Nanobody variants against an Agrobacterium CdiI immunity protein

The target is a CdiI immunity protein domain-containing protein from Agrobacterium.

Target sequence: MSNTTIIERIKTTWYDFSVGELALTAFIDNYHRDVDAPEGLPYPLIVEAREIAHELQALVWAIKEDCVVDTLPAFRSLTAWIAKVQALRN

Starting nanobody, numbered sequentially along the chain: EVQLVESGGGLVQAGGSLRLFCAASGFTASTYKIAWLRQAPGKRREWVALIISTGRITYADSVKDRFTISRDNAKNTVSLQMNSLKPEDTAIYFCARLEKGSPVLWGQGTQVTVSS

A model of the two together, with the target as the first chain:
């Protein structure tokens, strides 16, 4: 699966989550799957993606414990990561 | 034995500082995600800060630039330095260990009271 296809899937699930059509937990499961075995990304971007995935999973656990969470910091990290990957040639 | 114990809470005037400690026993804190959360009277528990095993740190926007989470691997502790405290920061503060496939491990909490 190409990096372009993976990024477009991440953007699609991100949009669906942000308009209320996808649960946060489902978005995070999709994101983990998409970044679990990336190909053609520089190693620092792979590490960053996995760190963001772990950060997002911690928010899921807090939500399951009926805690109030601030999701904006994690999603700012994700938005910045997507921009870095899109800046790569093909 | 697997547990987390918070300490360092107390009464402080607005604008002051306080340092909380989260001591882990029965496991190595640096291999887990450790979070700080807080609960004010009558409110739901609120996420405050997170450190993951790689050392990446995230804060809720409400405490960013005032609170600093850090990890002391030699003492197996995670701490929360709280500066520029406000009455709105008054709460019981908890640390928690997060692990996929396991229940969240909670400490008993430590009270922080910020007087105006």
């Amino acid at each position: 699966m190409s990096n372009t296809t993976i990024i477009e899937r991440i953007k699609t699930t991100w949009y669906d989550f942000s308009v209320g059509e996808l649960a946060l937990t489902a978005f995070i499961d999709n994101y983990h799957r998409d970044v679990d075995a990336p190909e053609g990304l520089p190693y620092p971007l792979i590490v960053e993606a996995r760190e963001i995935a772990h950060e997002l999973q911690a928010l899921v656990w807090a939500i399951k414990e009926d805690c109030v969470v601030d999701t904006l910091p994690a999603f700012r990290s994700l938005t910045a990561w997507i921009a870095k990957v899109q800046a790569l040639r093909n | 034995e697997v547990q987390l114990v918070e300490s360092g809470g107390g009464l402080v005037q607005a604008g002051g500082s306080l340092r909380l400690f989260c001591a882990a026993s029965g496991f190595t804190a640096s291999t887990y995600k450790i979070a700080w959360l807080r609960q004010a009277p009558g409110k739901r528990r609120e996420w405050v800060a997170l450190i993951i095993s790689t050392g990446r740190i995230t804060y809720a926007d409400s405490v960013k630039d005032r609170f600093t989470i850090s990890r002391d691997n030699a003492k197996n502790t995670v701490s929360l330095q709280m500066n520029s405290l406000k009455p709105e920061d008054t709460a019981i503060y908890f640390c928690a260990r997060l692990e996929k496939g396991s229940p969240v491990l909670w400490g008993q909490g430590t009270q922080v009271t910020v007087s105006s």

All structures and binding effects here are model predictions, and experiments might show something different.

1. The variant with tryptophan in place of Leu50 and asparagine in place of Tyr59, both in the binder's CDR2, is predicted to lose much of its affinity. Leu50 rests against target Glu55 and Ala58, while Tyr59 only grazes target Pro73. The variant has no reliable bound structure. Tryptophan may be too bulky to lie against this helix, though the two swaps cannot be separated. The starting sequence remains the working design.

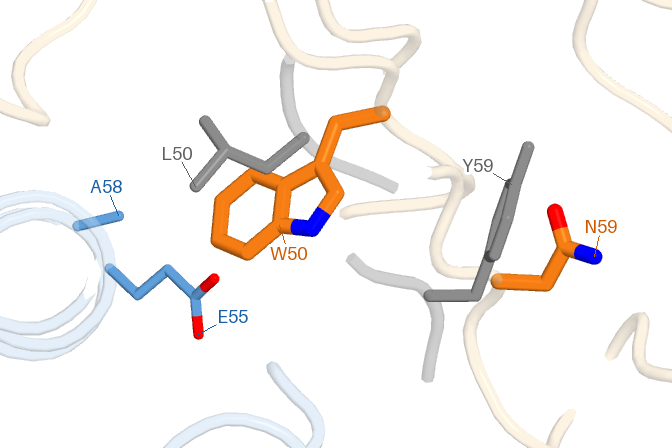
Tryptophan in place of Leu50 and asparagine in place of Tyr59, with old side chains gray, new ones orange, and target Glu55 and Ala58 blue. Each close-up shows one of several predicted models, with close polar atoms joined by dashes; the text counts only contacts that most of the models share.

2. The binder is modified with arginine in place of Ile52, in CDR2, and its predicted affinity falls steeply. Ile52 lies against target Glu51, and with arginine the binder cannot be placed with confidence. A positive charge beside a glutamate looks attractive, but this position seems to depend on nonpolar contact with the glutamate's carbon chain. The swap is dropped.

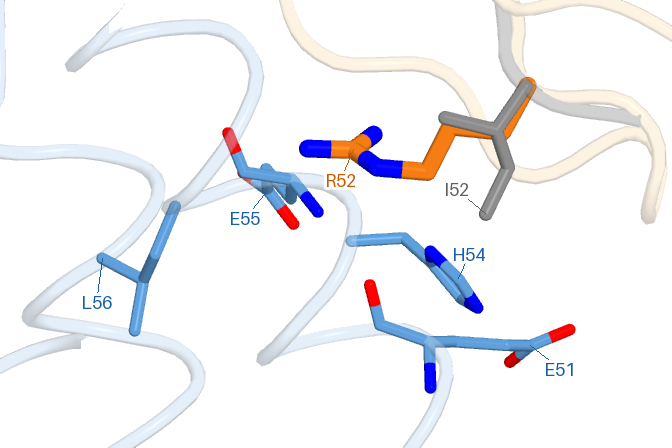
Arginine in place of Ile52, laid onto the earlier design's pose, with target Glu51, His54, Glu55 and Leu56.

3. With methionine in place of Lys33 (CDR1) and leucine in place of Ile52, binding is predicted to be enhanced. Lys33 contacts target His54 and Trp61, and methionine keeps only His54 in this model. Leu52 holds on to target Glu51 and also reaches His54. Removing a charge beside aromatic rings may help, as may leucine's different branching, but neither swap is tested alone. Both enter the working design.

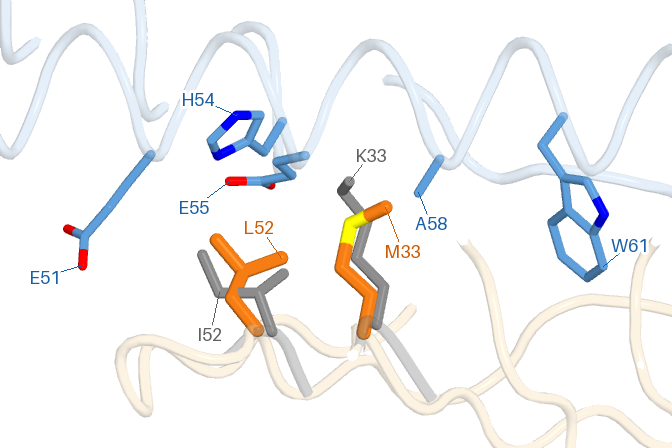
Methionine in place of Lys33 and leucine in place of Ile52, with target Glu51, His54, Glu55, Ala58 and Trp61.

4. Threonine in place of Ile57 is assessed, and the binder is predicted to outperform the working design. Neither side chain at this CDR2 position makes a lasting contact with the target, and the neighbouring binder Thr58 loses its hydrogen bond to target Glu55. The contacts do not explain the gain. Thr57 is carried forward.

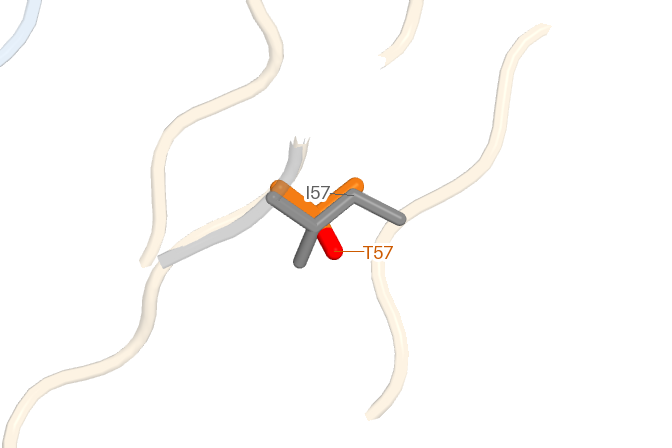
Threonine in place of Ile57, with no target residue near enough to be drawn.

5. With the working design as the baseline, serine in place of Arg56, phenylalanine in place of Tyr59 and glutamine in place of Val104 greatly lower predicted affinity. Arg56, in CDR2, forms salt bridges with target Glu51 and Glu55 and a hydrogen bond to Ser77, whereas serine offers just a hydrogen bond to Glu51. Phe59 stays at the margin, and CDR3 position 104 moves from target Glu65 to Trp61. Binder Trp106 loses its hydrogen bond to target Glu65 and its contact with Cys67, although binder Thr58 and Lys100 gain hydrogen bonds. The lost salt bridges are a plausible cause, without being isolated. No swap is kept.

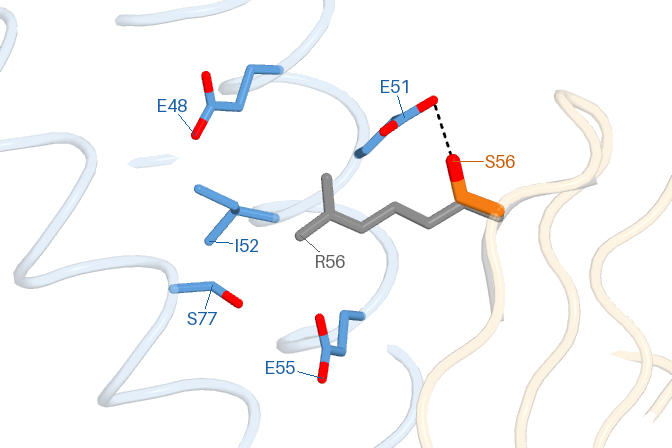
Serine in place of Arg56, with target Glu48, Glu51, Ile52, Glu55 and Ser77.

6. Carrying arginine in place of Thr58, tryptophan in place of Tyr59 and methionine in place of Leu98, the binder is expected to attach far less firmly. Thr58, in CDR2, sits against target Glu55, and Leu98, in CDR3, against target Ala58 and Trp61. No dependable complex emerges for the variant. Two enlarged neighbours in CDR2 could crowd the interface, but any of the swaps may contribute, and all are discarded.

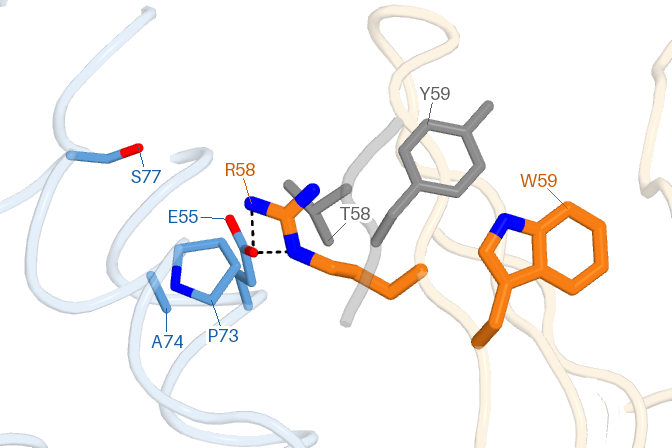
Arginine in place of Thr58 and tryptophan in place of Tyr59, with target Glu55, Pro73, Ala74 and Ser77.

7. The variant with serine in place of Arg56, aspartate in place of Leu98 and lysine in place of Glu99 is predicted to lose a great deal of affinity. Its placement on the target is uncertain. Binder Glu99 only brushes target Trp61, so the other swaps seem likelier causes: one removes the arginine's salt bridges, and the other puts a charge where leucine covers a nonpolar patch. The working design is unchanged.

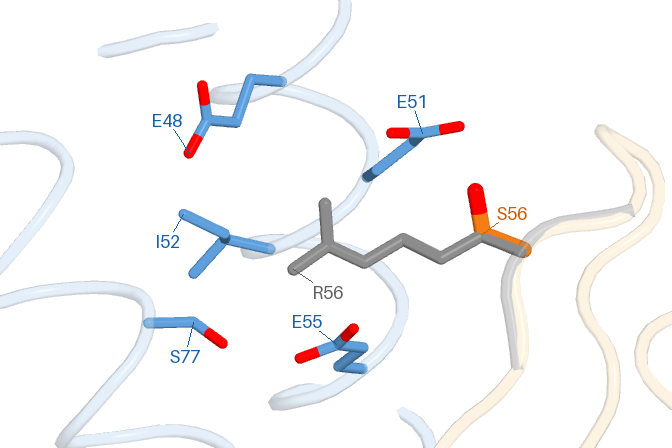
Serine in place of Arg56, laid onto the earlier design's pose, with target Glu48, Glu51, Ile52, Glu55 and Ser77.

8. The binder receives isoleucine in place of Thr58, and its computed affinity falls sharply. Isoleucine still meets target Glu55, but binder Leu52 loses touch with target His54. A larger side chain without a hydroxyl may sit poorly beside the carboxylate. A broken hydrogen bond is not an evident cause, since the working design's model already lacks that bond. Thr58 stays.

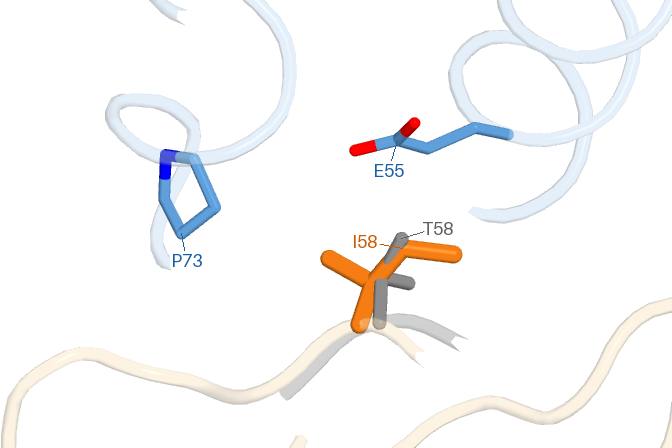
Isoleucine in place of Thr58, with target Glu55 and Pro73.

9. With serine in place of Met33 and methionine in place of Leu98, predicted binding is much reduced. In the working design, Met33 lies against target His54 and Trp61, and Leu98 against target Ala58 and Trp61. Serine makes no stable contact, and Met98 only skims target Ala58. Binder framework residues Leu37 and Trp47 pick up target Trp61 while giving up other contacts. Together the swaps appear to strip nonpolar cover from the middle of the helix, and neither is kept.

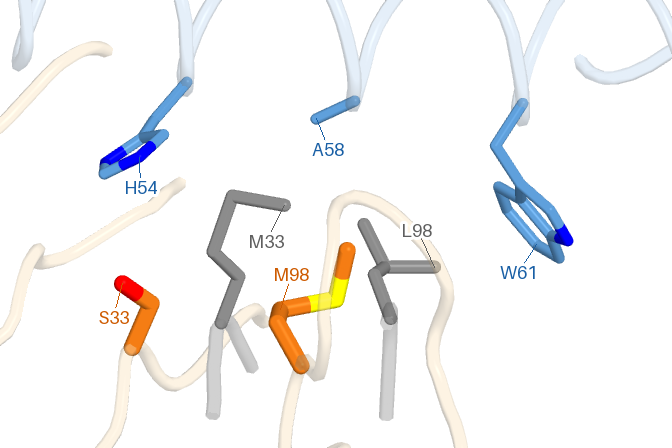
Methionine in place of Leu98 and serine in place of Met33, with target His54, Ala58 and Trp61.

10. Lysine in place of Leu52 and tyrosine in place of Leu98 are assessed, and the binder is predicted to underperform the working design by a wide margin. The model finds no convincing pose. Lysine brings a charge where leucine meets target Glu51 and His54, recalling variant 2, and tyrosine may be too large for the space by target Ala58 and Trp61. Both leucines remain.

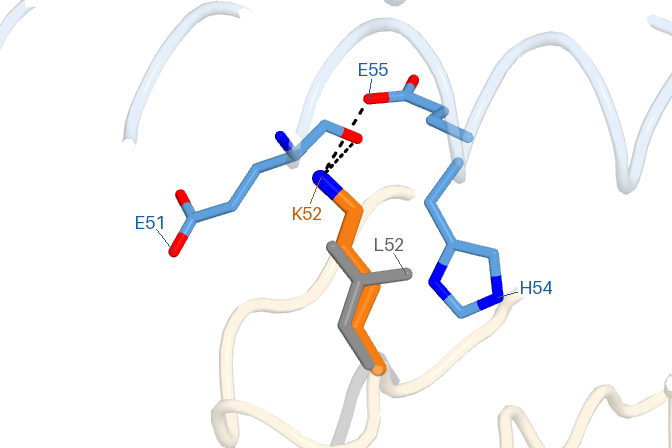
Lysine in place of Leu52, with target Glu51, His54 and Glu55.

11. Relative to the working design, asparagine in place of Leu52 strongly lowers predicted affinity. Leucine's contacts with target Glu51 and His54 give way to an unresolved binding mode. Asparagine is neutral and close to leucine in size, which suggests that losing nonpolar surface here is costly even without adding charge. The swap is rejected.

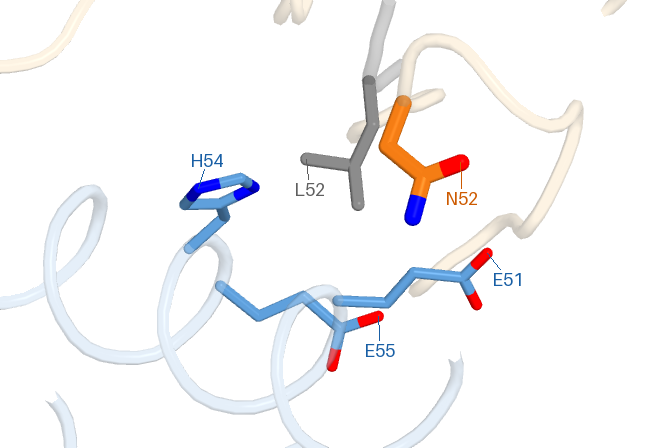
Asparagine in place of Leu52, with target Glu51, His54 and Glu55.

12. Carrying tyrosine in place of Leu52, arginine in place of Tyr59 and isoleucine in place of Val104, the binder is expected to attach about as firmly as before. Tyr52 keeps target Glu51 and trades His54 for packing and a hydrogen bond with Glu55. Arg59 remains peripheral, and Ile104 lacks valine's contact with target Glu65. The pose shifts, with binder Met33 leaving target Trp61 and the framework rearranging around target Asp66 and Cys67. Gains and losses may cancel, and the working design stands.

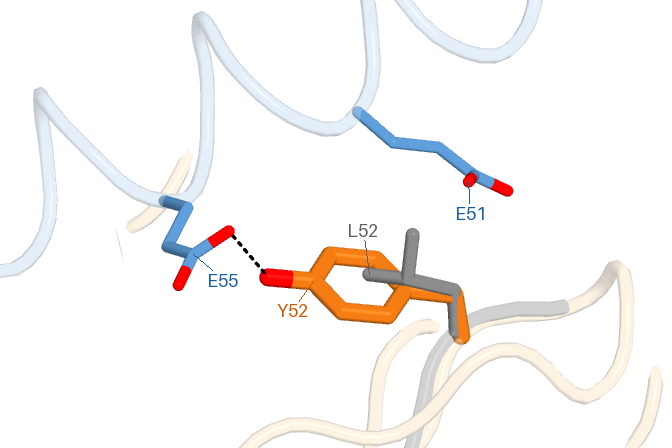
Tyrosine in place of Leu52, with the old binder laid onto the new pose, beside target Glu51 and Glu55.

13. The variant with arginine in place of Leu52 and phenylalanine in place of Val104 is predicted to lose affinity heavily. It yields no trustworthy pose, so the effect of a ring beside target Glu65 cannot be read. Arginine at binder position 52 causes a similar loss by itself in variant 2 and is the likelier cause. Neither swap is retained.

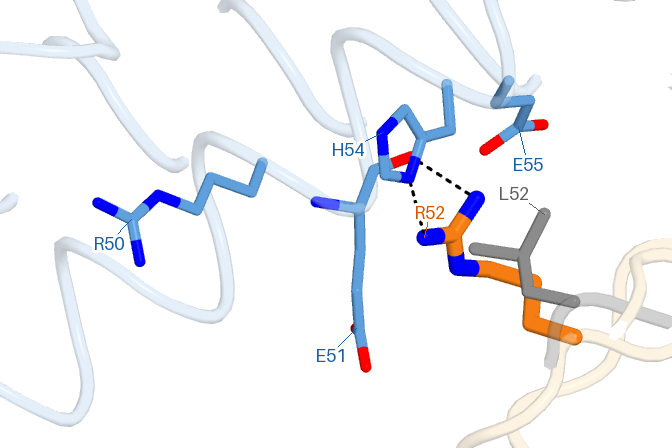
Arginine in place of Leu52, with target Arg50, Glu51, His54 and Glu55.

14. The binder is altered with aspartate in place of Thr58, and its modelled affinity drops far. Threonine lies against target Glu55, and the aspartate variant settles into no clear pose. Repulsion between neighbouring carboxylates is a reasonable inference. The working design keeps threonine.

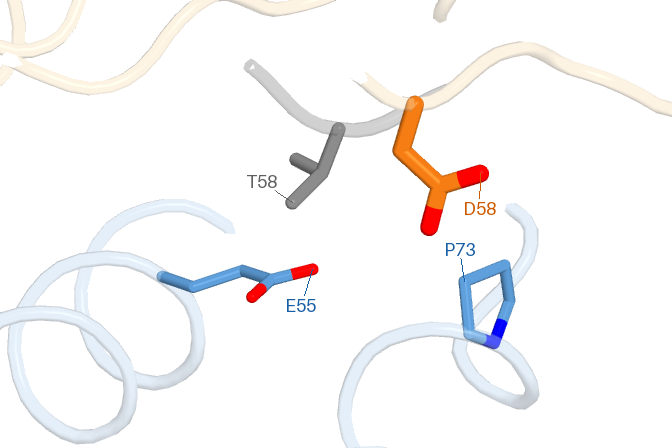
Aspartate in place of Thr58, with target Glu55 and Pro73.

15. With tryptophan in place of Met33, predicted binding is roughly maintained. The indole keeps methionine's contacts with target His54 and Trp61 and adds Gln57 and Ala58, while binder Thr54 stops packing against target Glu51. There seems to be room for a large nonpolar side chain here, but the wider contact brings no net benefit. Met33 stays.

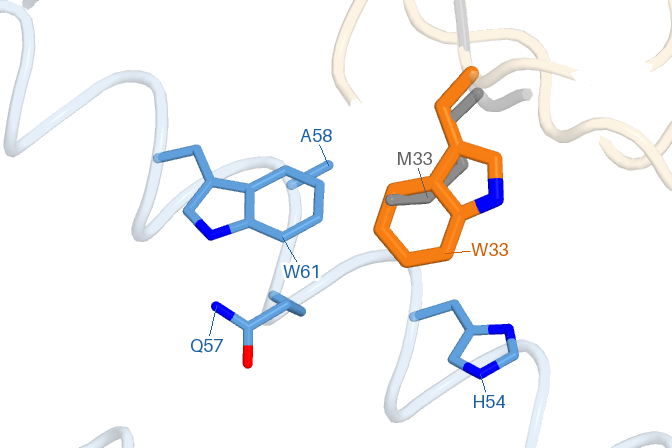
Tryptophan in place of Met33, with target His54, Gln57, Ala58 and Trp61.

16. Alanine in place of Glu99, glutamate in place of Lys100 and isoleucine in place of Val104, all in CDR3, are assessed, and the binder is predicted to outperform the working design. Position 99 still only grazes target Trp61, and position 100 still rests on it. Ile104 now spans target Trp61 and Glu65. Binder Trp47 gains target Ala58 and Ala62 while leaving Asp70, and binder Thr58 recovers its hydrogen bond to target Glu55. Binder Leu52 loses target His54, and binder Arg56 its salt bridge to target Glu55. Fuller packing along the helix may explain the gain, though Ile104 makes no such contact in variant 12 and cannot take sole credit. All three swaps join the working design.

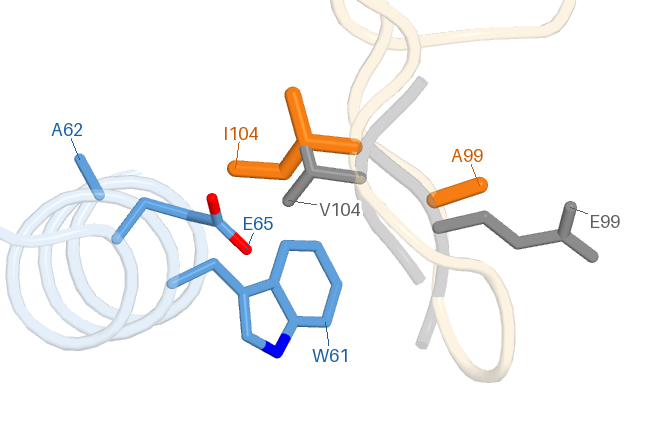
Isoleucine in place of Val104 and alanine in place of Glu99, with target Trp61, Ala62 and Glu65.

17. Against the working design, glutamine in place of Thr31, glutamate in place of Met33 and serine in place of Thr58 lower predicted affinity. CDR1 position 31 has no persistent contact either way, and Ser58 preserves both packing and the hydrogen bond with target Glu55. Met33 by now covers target His54, Ala58 and Trp61, whereas glutamate hardly reaches His54. Binder Trp47, Leu52 and Arg56 revert to their contacts from before variant 16. The loss of nonpolar cover at position 33 is the likeliest cause. The swaps are set aside.

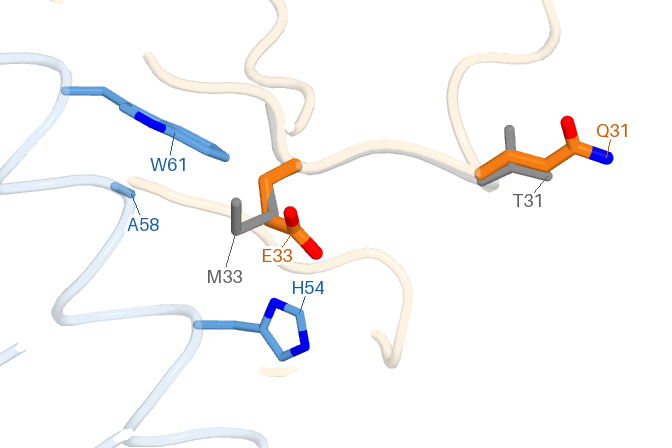
Glutamate in place of Met33 and glutamine in place of Thr31, with target His54, Ala58 and Trp61.

18. Carrying tyrosine in place of Leu52, phenylalanine in place of Tyr59 and valine in place of Leu98, the binder is expected to attach much less firmly. Tyr52 hydrogen-bonds to target Glu55 but, unlike in variant 12, leaves Glu51. Phe59 stays marginal, and Val98 still meets target Ala58 and Trp61. Binder Met33 loses target Trp61, and binder Leu50 loses target Ala58. Packing appears to loosen along the helix, with no single swap shown to be responsible. None is adopted.

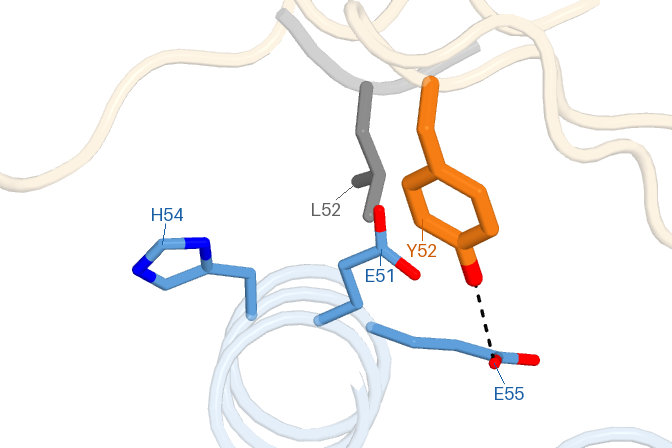
Tyrosine in place of Leu52, with target Glu51, His54 and Glu55.

19. The variant with histidine in place of Thr58 is predicted to suffer a large loss of affinity. Threonine both packs against and hydrogen-bonds to target Glu55, and with histidine no reliable complex is found. The ring is probably too large for this site, despite being able to form hydrogen bonds. Thr58 is retained.

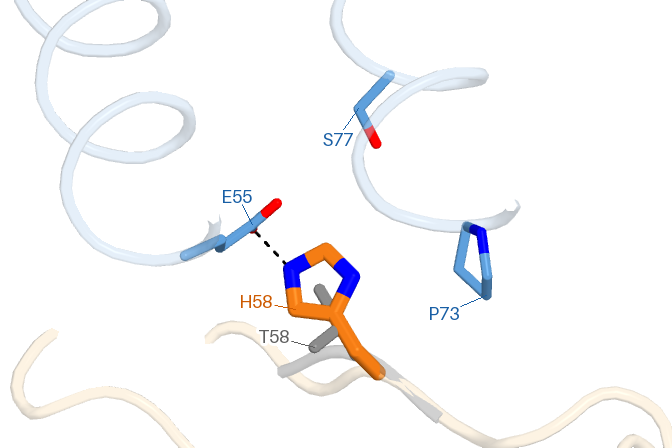
Histidine in place of Thr58, with target Glu55, Pro73 and Ser77.

The best design overall is variant 16, which is predicted to bind far better than the start. It differs from the start by Met33, Leu52, Thr57, Ala99, Glu100 and Ile104.

Final sequence: EVQLVESGGGLVQAGGSLRLFCAASGFTASTYMIAWLRQAPGKRREWVALILSTGRTTYADSVKDRFTISRDNAKNTVSLQMNSLKPEDTAIYFCARLAEGSPILWGQGTQVTVSS

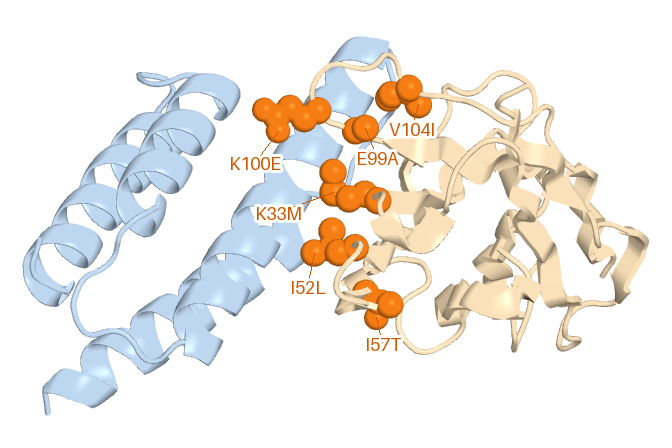
The whole final complex, with the target pale blue, the binder pale orange, and side chains that differ from the start as orange spheres.

The predictions favor nonpolar cover over target His54, Ala58 and Trp61. Methionine or tryptophan suits binder position 33, supported by Leu50, Leu98 and Ile104. Every variant replacing either of those leucines fares much worse, though always alongside other swaps.

At target Glu51 and Glu55, the predictions favor a specific arrangement: binder Arg56 for a salt bridge, Thr54 and Thr58 for hydrogen bonds from small side chains, and a nonpolar residue such as leucine at 52, where tyrosine is tolerated in only one combination. Threonine is preferred to isoleucine at 57 for reasons the contacts do not show.

The binder's framework carries the rest of the modelled interface, untested by any swap. Leu37, Arg44, Arg45, Trp47 and Trp106 hold the target from Glu65 to Val69, with backbone hydrogen bonds to Val68, and binder Asp61 pairs with target Arg76. The choices to avoid in the binder, on these predictions, are arginine, lysine or asparagine at 52, larger or acidic residues at 58, and probably serine or glutamate at 33 and serine at 56.